Engineer: This site on the transcription factor ETV6 mixes arginines and lysines with hydrophobic side chains, so a binder has to accommodate both positive charge and greasy surface.

The target sequence is GSSGSSGCRLLWDYVYQLLSDSRYENFIRWEDKESKIFRIVDPNGLARLWGNHKNRTNMTYEKMSRALRHYYKLNIIRKEPGQRLLFRFMKTPDEIMSGRTDRLEHLESQELSGPSSG

The starting minibinder is QKKRKLTAAQRKRAARIRREVRRDGFDEFEDFKETLIEMGIVGPEDEEEAMEMYVEIEVEDEEEEARRQ

This is the structural model for those sequences.
Amino acid sequence: GSSGSSGCRLLWDYVYQLLSDSRYENFIRWEDKESKIFRIVDPNGLARLWGNHKNRTNMTYEKMSRALRHYYKLNIIRKEPGQRLLFRFMKTPDEIMSGRTDRLEHLESQELSGPSSG
Amino acid sequence: QKKRKLTAAQRKRAARIRREVRRDGFDEFEDFKETLIEMGIVGPEDEEEAMEMYVEIEVEDEEEEARRQ
């Protein structure tokens, strides 16, 4: 049977969600939560979960790992050297979304000062 | 961040990747673009900037894979 969808649209958000849920510890789990170090335990299973969540029938770990490598360049995640499938989040969810929140708050201030209400 | 200089070979690969993404609509690019928007790095109207970043990362990723051979 299908489980309820969380509504997370992006991989990093979904990963944080799964890490907070012990039901998925055989797929992905914190190795050191304080340091934000996690391990992907079942990469093919995790990719299947992600694909089902996004309604993408051909999701593979290879494709998902490409998204993870994009995150290295954005400094969201770093791969831990010398360990297989071990990663570290470099930013919290709030830090990832801080630019959007700041930008939205700025736009709201500007709109309140706008020339007229229509 | 300073823009890196690409070699002629890298520019050719970048152009190919750009054309393929625009023609075929890569889910990975769309997810990447949305991540950049969430981070405030680009706005929703800045698709070309997002594409440039995406392609640069893909070129670098392919070079790193080649070095592991």
């Amino acid at each position: 049977g299908s489980s309820g969808s969380s509504g997370c649209r992006l991989l990093w958000d979904y990963v944080y969600q799964l890490l907070s849920d012990s039901r998925y510890e055989n797929f992905i789990r914190w190795e050191d939560k304080e340091s934000k170090i996690f391990r992907i335990v079942d990469p093919n299973g995790l990719a299947r979960l992600w694909g089902n969540h996004k309604n993408r029938t051909n999701m593979t770990y290879e494709k998902m790992s490409r998204a993870l490598r994009h995150y290295y360049k954005l400094n969201i995640i770093r791969k831990e050297p010398g360990q297989r499938l071990l990663f570290r989040f470099m930013k919290t969810p709030d830090e990832i979304m801080s630019g959007r929140t700041d930008r939205l708050e700025h736009l709201e201030s500007q709109e309140l000062s706008g020339p007229s209400s229509g | 961040q300073k823009k890196r200089k690409l070699t002629a070979a890298q520019r050719k690969r970048a152009a190919r990747i750009r054309r393929e993404v625009r023609r075929d609509g890569f889910d990975e690019f769309e997810d990447f673009k949305e991540t950049l928007i969430e981070m405030g790095i680009v706005g929703p109207e800045d698709e070309e900037e997002a594409m440039e970043m995406y392609v640069e990362i893909e070129v670098e990723d392919e070079e790193e894979e080649a070095r592991r051979q």

Analyst: All structures and outcomes here are computed, with each edit's effect inferred from a predicted interface rather than measured. Initially, the binder's second and third helices set acidic residues against target Arg56, Arg66, Arg69, Lys73 and Arg100, while binder Phe32, Leu36 and Met39 gather around target Leu74.

Engineer: In the binder, what do leucine in place of Asp31, isoleucine in place of Glu34, phenylalanine in place of Ile41 and glycine in place of Asp61 do to the complex?

Analyst: They are predicted to weaken it greatly, leaving no reliable pose. Asp61 loses the acid that pairs with target Arg69, and glycine may loosen its helix, but no single edit can be blamed.

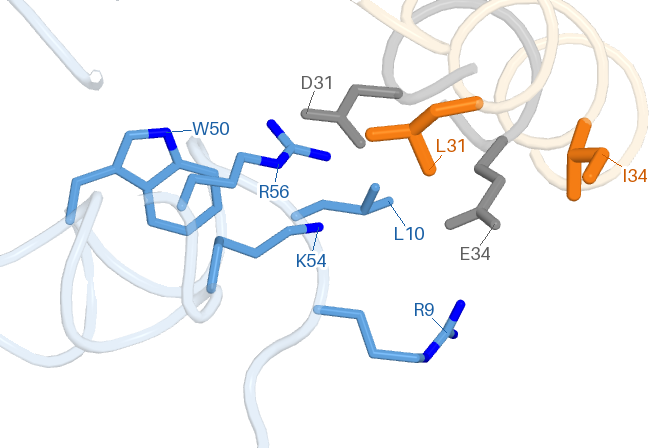
Leucine in place of Asp31 and isoleucine in place of Glu34, overlaid on the earlier pose near target Leu10 and Trp50, with old side chains gray, new ones orange and target residues blue. In every panel, a dashed line is a polar contact in that particular model; the description keeps to bonds found in a majority of the models.

Engineer: Is a variant with glutamine in place of Glu38, phenylalanine in place of Met39, threonine in place of Gly43 and methionine in place of Glu60 the better binder?

Analyst: No, it is predicted far worse, without a dependable placement. The acids that pair with target Arg100 and Lys73 disappear, and a rigid ring may fit poorly where flexible Met39 nestles among target Leu74, Ile76 and Ile96.

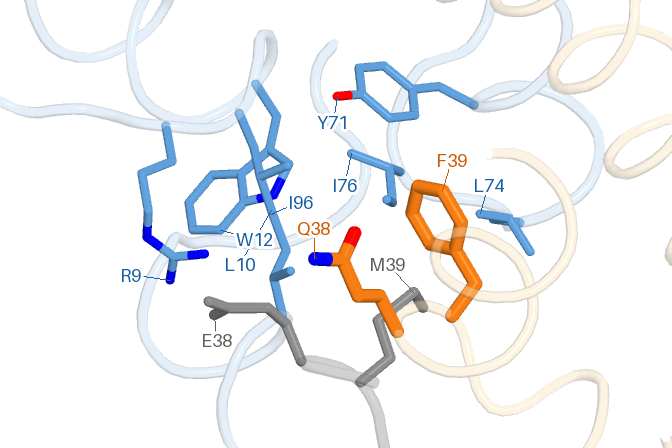
Phenylalanine in place of Met39 and glutamine in place of Glu38, overlaid on the earlier pose near target Leu74, Ile76 and Ile96.

Engineer: Estimate the effect of methionine in place of Phe32, isoleucine in place of Tyr54 and lysine in place of Glu65.

Analyst: They likely impair binding. Met32 still meets target His70 and Leu74, but Ile54 loses tyrosine's contact with His70, and Lys65 no longer brushes target Arg69. A new salt bridge from binder Glu28 to target Arg66 apparently cannot compensate.

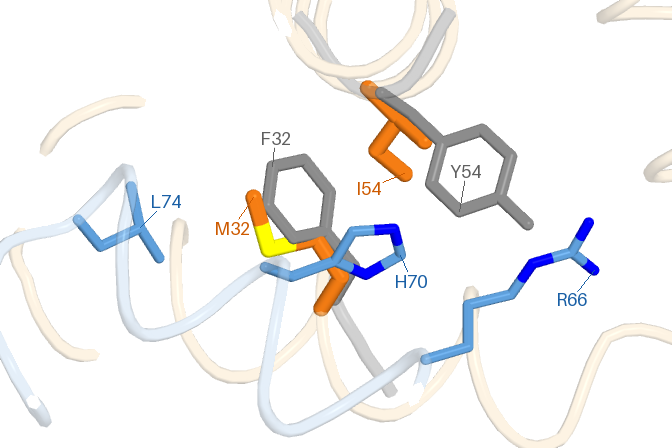
Methionine in place of Phe32 and isoleucine in place of Tyr54, with target His70 and Leu74.

Engineer: What do histidine in place of Phe32, threonine in place of Ile37 and valine in place of Tyr54 do?

Analyst: Predicted binding falls sharply, and the pose becomes uncertain. Phe32 and Tyr54 both rest on target His70, so a more polar ring and a short branch may cover it poorly.

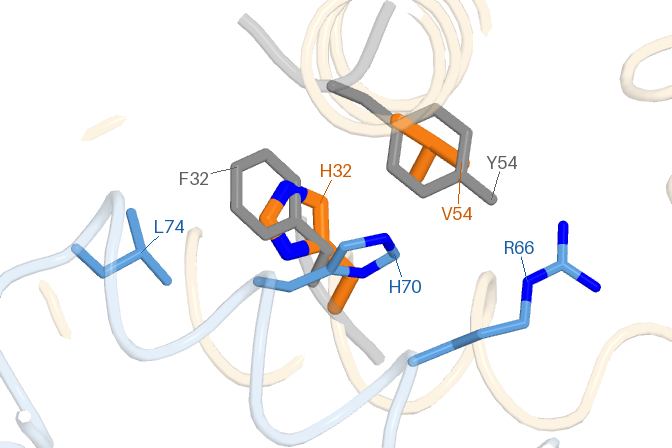
Histidine in place of Phe32 and valine in place of Tyr54, with target His70 and Leu74.

Engineer: Does lysine in place of Glu34, alone, make a better binder?

Analyst: No, it is predicted far worse, with no trustworthy pose. Glu34 lies against target Leu10, beside Arg9, so reversing its charge plausibly introduces repulsion.

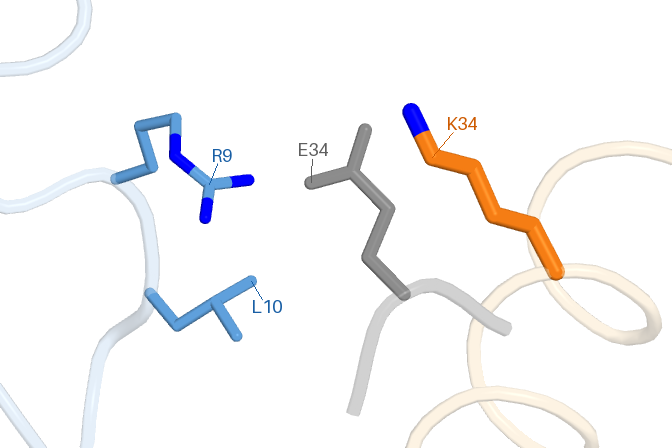
Lysine in place of Glu34, overlaid on the earlier pose beside target Arg9 and Leu10.

Engineer: How should aspartate in place of Val42 affect binding?

Analyst: It likely impairs it severely. This loop valine only grazes target Arg103, and aspartate makes no lasting contact. The contacts do not explain so large a drop.

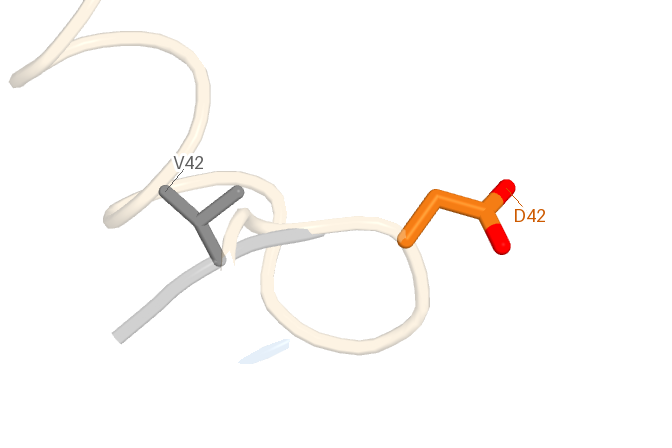
Aspartate in place of Val42, with the old binder overlaid on the new pose and no target residue close enough to draw.

Engineer: What about aspartate in place of Glu34, arginine in place of Glu38, glutamate in place of Asp61 and glutamine in place of Glu65?

Analyst: The modelled complex is much weaker and has no settled arrangement. Arginine puts a positive charge where Glu38 pairs with target Arg100, a possible cause that this combination cannot isolate.

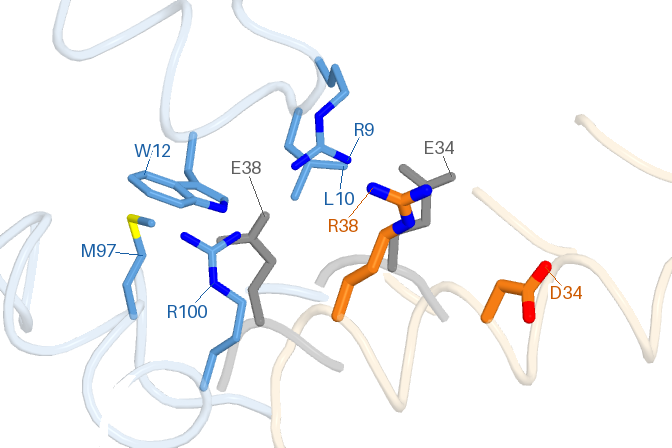
Arginine in place of Glu38 and aspartate in place of Glu34, overlaid on the earlier pose near target Leu10 and Arg100.

Engineer: Is the binder better with alanine in place of Glu38, phenylalanine in place of Ile57 and methionine in place of Asp61?

Analyst: Yes, it is predicted better, and becomes the best design so far. Ala38 gives up the bridge to target Arg100, but touches Met97 and forms a backbone hydrogen bond with Gly99. Phe57 keeps isoleucine's contacts with target His70 and Lys73 and also reaches Leu74. Met61 trades a salt bridge for packing against target Arg69 and His70. Together, the added nonpolar contacts seem to outweigh the lost charge pairs.

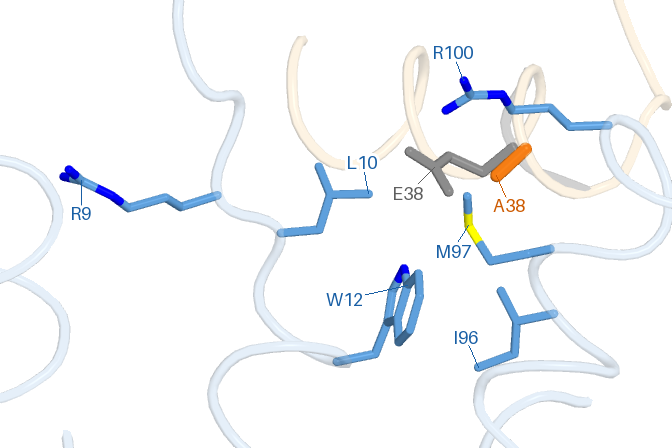
Alanine in place of Glu38, with target Ile96, Met97 and Arg100.

Engineer: From there, estimate phenylalanine in place of Met39, glutamate in place of Phe57, aspartate in place of Glu64 and glutamine in place of Glu65.

Analyst: They likely impair binding badly, and no convincing pose emerges. The edits disturb both residues' packing on target Leu74, shorten the acid paired with Lys73 and neutralize the one paired with Arg69. Phenylalanine at 39 is again a suspect, though never tried alone.

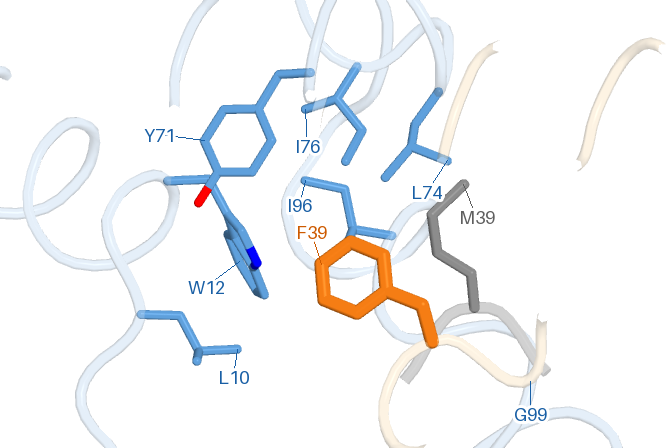
Phenylalanine in place of Met39, overlaid on the earlier pose near target Leu74, Ile76 and Ile96.

Engineer: What does leucine in place of Ala38 do to the complex?

Analyst: Nothing notable is predicted, so alanine stays. Leucine keeps the same contact with target Met97 and backbone bond to Gly99, suggesting that extra bulk fits but adds little.

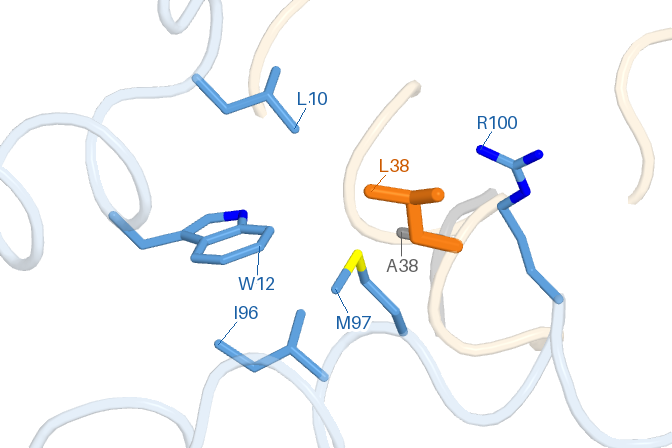
Leucine in place of Ala38, with target Met97 and Arg100.

Engineer: Do glutamine in place of Glu28, phenylalanine in place of Glu34, aspartate in place of Glu58 and tyrosine in place of Glu65 make a better binder?

Analyst: No, it is predicted comparable, and the edits are not kept. Asp58 preserves the salt bridge to target Arg66 and hydrogen bond to His70. Gln28 settles against target Lys63, while Tyr65 forfeits the bridge to Arg69. Phe34 still touches target Leu10, so that position apparently can do without an acid in this setting.

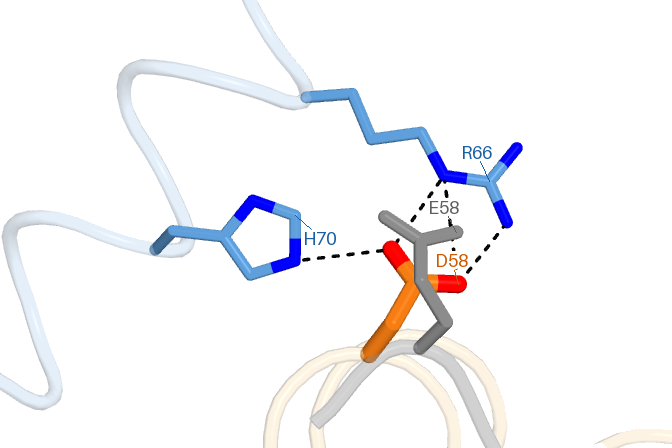
Aspartate in place of Glu58, with target Arg66 and His70.

Engineer: Estimate leucine in place of Asp31, serine in place of Phe32, leucine in place of Thr35 and glutamine in place of Glu64.

Analyst: They likely impair binding heavily, leaving the placement unresolved. In the best design so far, Asp31 hydrogen-bonds to target Tyr71 and the Leu11 backbone, and Thr35 to target Trp12. Leucine side chains cannot do that. Phe32's ring and Glu64's charge go too, so the cause may be shared.

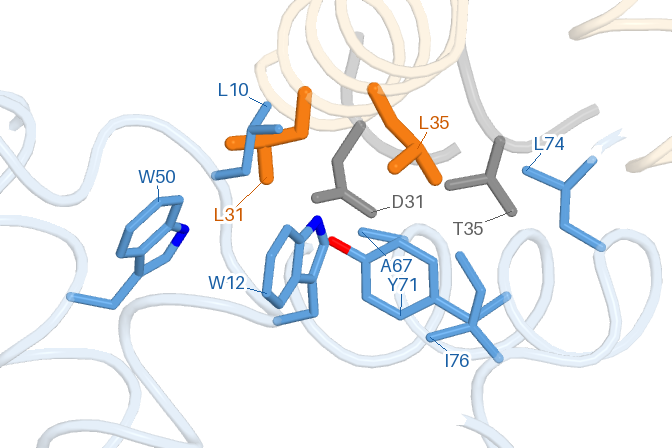
Leucine in place of both Asp31 and Thr35, with target Trp12 and Tyr71.

Engineer: What do serine in place of Thr7, proline in place of Phe26, glutamate in place of Asp27 and aspartate in place of Glu56 do?

Analyst: They strengthen the predicted complex, and all carry forward. Glu27 retains aspartate's packing and salt bridge with target Arg56, the other edited residues make no stable target contact, and binder Ala38 loses its bond to target Gly99. The contacts leave the gain unexplained, although proline may suit the start of the second helix.

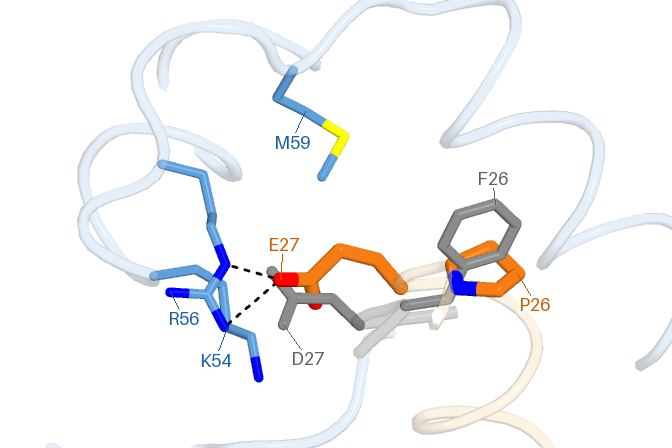
Glutamate in place of Asp27 and proline in place of Phe26, with target Lys54, Arg56 and Met59.

Engineer: Is it better still with alanine in place of Glu27, lysine in place of Gly40, leucine in place of Phe57 and leucine in place of Glu58?

Analyst: No, it is predicted far worse, with no credible pose. The side chains that bridge to target Arg56 and hydrogen-bond to His70 are gone, as is the ring against Leu74. Lysine also adds charge at a glycine whose backbone bonds to target Arg103.

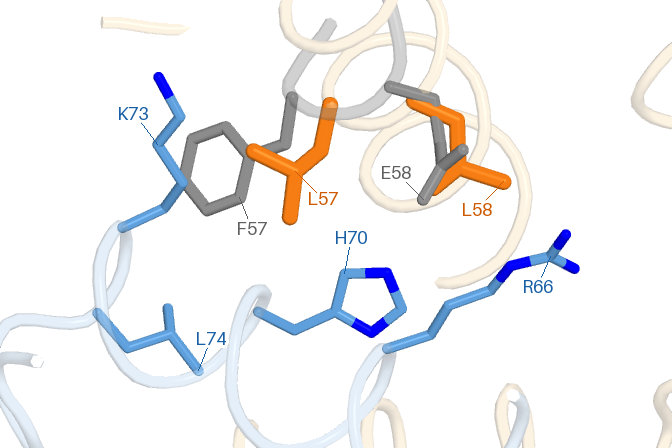
Leucine in place of both Phe57 and Glu58, with target His70, Lys73 and Leu74.

Engineer: How should leucine in place of Gly25 affect binding?

Analyst: It likely improves it, giving the best design so far. Glycine has no regular target contact, whereas leucine lies against target Lys63, presumably along its hydrocarbon stem. Other contacts shift too: binder Asp31 exchanges its hydrogen bonds for a salt bridge to target Lys54, and binder Phe32 leaves target Leu74. The benefit may therefore extend beyond the new contact.

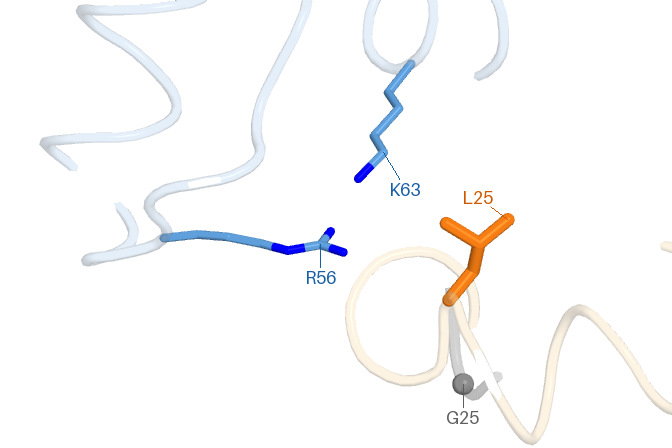
Leucine in place of Gly25, with target Arg56 and Lys63.

Engineer: What do histidine in place of Glu27, tyrosine in place of Glu28, methionine in place of Glu34 and tryptophan in place of Gly40 do?

Analyst: They greatly weaken the predicted complex, which lacks a clear pose. The acid facing target Arg56 is lost, and tryptophan may crowd target Gly99 and Arg100, which glycine just skims.

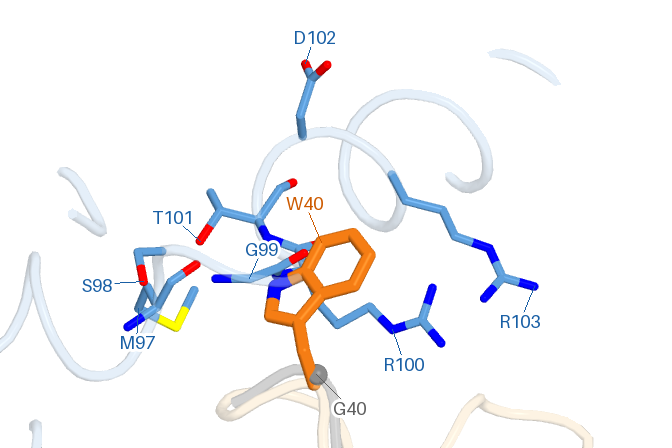
Tryptophan in place of Gly40, overlaid on the earlier pose near target Gly99, Arg100 and Arg103.

Engineer: Which design comes out best overall?

Analyst: The one carrying Ser7, Leu25, Pro26, Glu27, Ala38, Asp56, Phe57 and Met61. It is predicted to bind far better than the start, with a confidently modelled interface.

Its sequence is QKKRKLSAAQRKRAARIRREVRRDLPEEFEDFKETLIAMGIVGPEDEEEAMEMYVDFEVEMEEEEARRQ

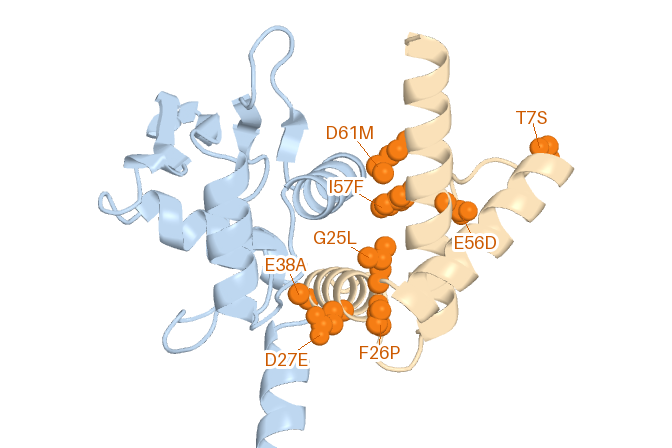
The whole final complex, with the target pale blue, the binder pale orange and side chains that differ from the start as orange spheres.

Engineer: So what does this target want from a binder?

Analyst: The predictions favor hydrophobic packing surrounded by acids. Binder Phe32, Tyr54, Phe57 and Met61 cover target His70, while binder Leu36, Met39 and Phe57 meet target Leu74. Leucine at binder position 25 adds packing on target Lys63. Acids at binder positions 27, 31 and 58 pair with target Arg56, Lys54 and Arg66 respectively, those at 60 and 64 with Lys73, and the one at 65 with Arg69. Not every salt bridge seems necessary, since position 38 accepts alanine or leucine.

The clearest things to avoid are lysine at binder position 34 and aspartate at 42, each predicted to be very damaging alone. Combined edits give more tentative warnings against phenylalanine at 39, arginine at 38, large residues at 40, and removing the aromatic rings around target His70.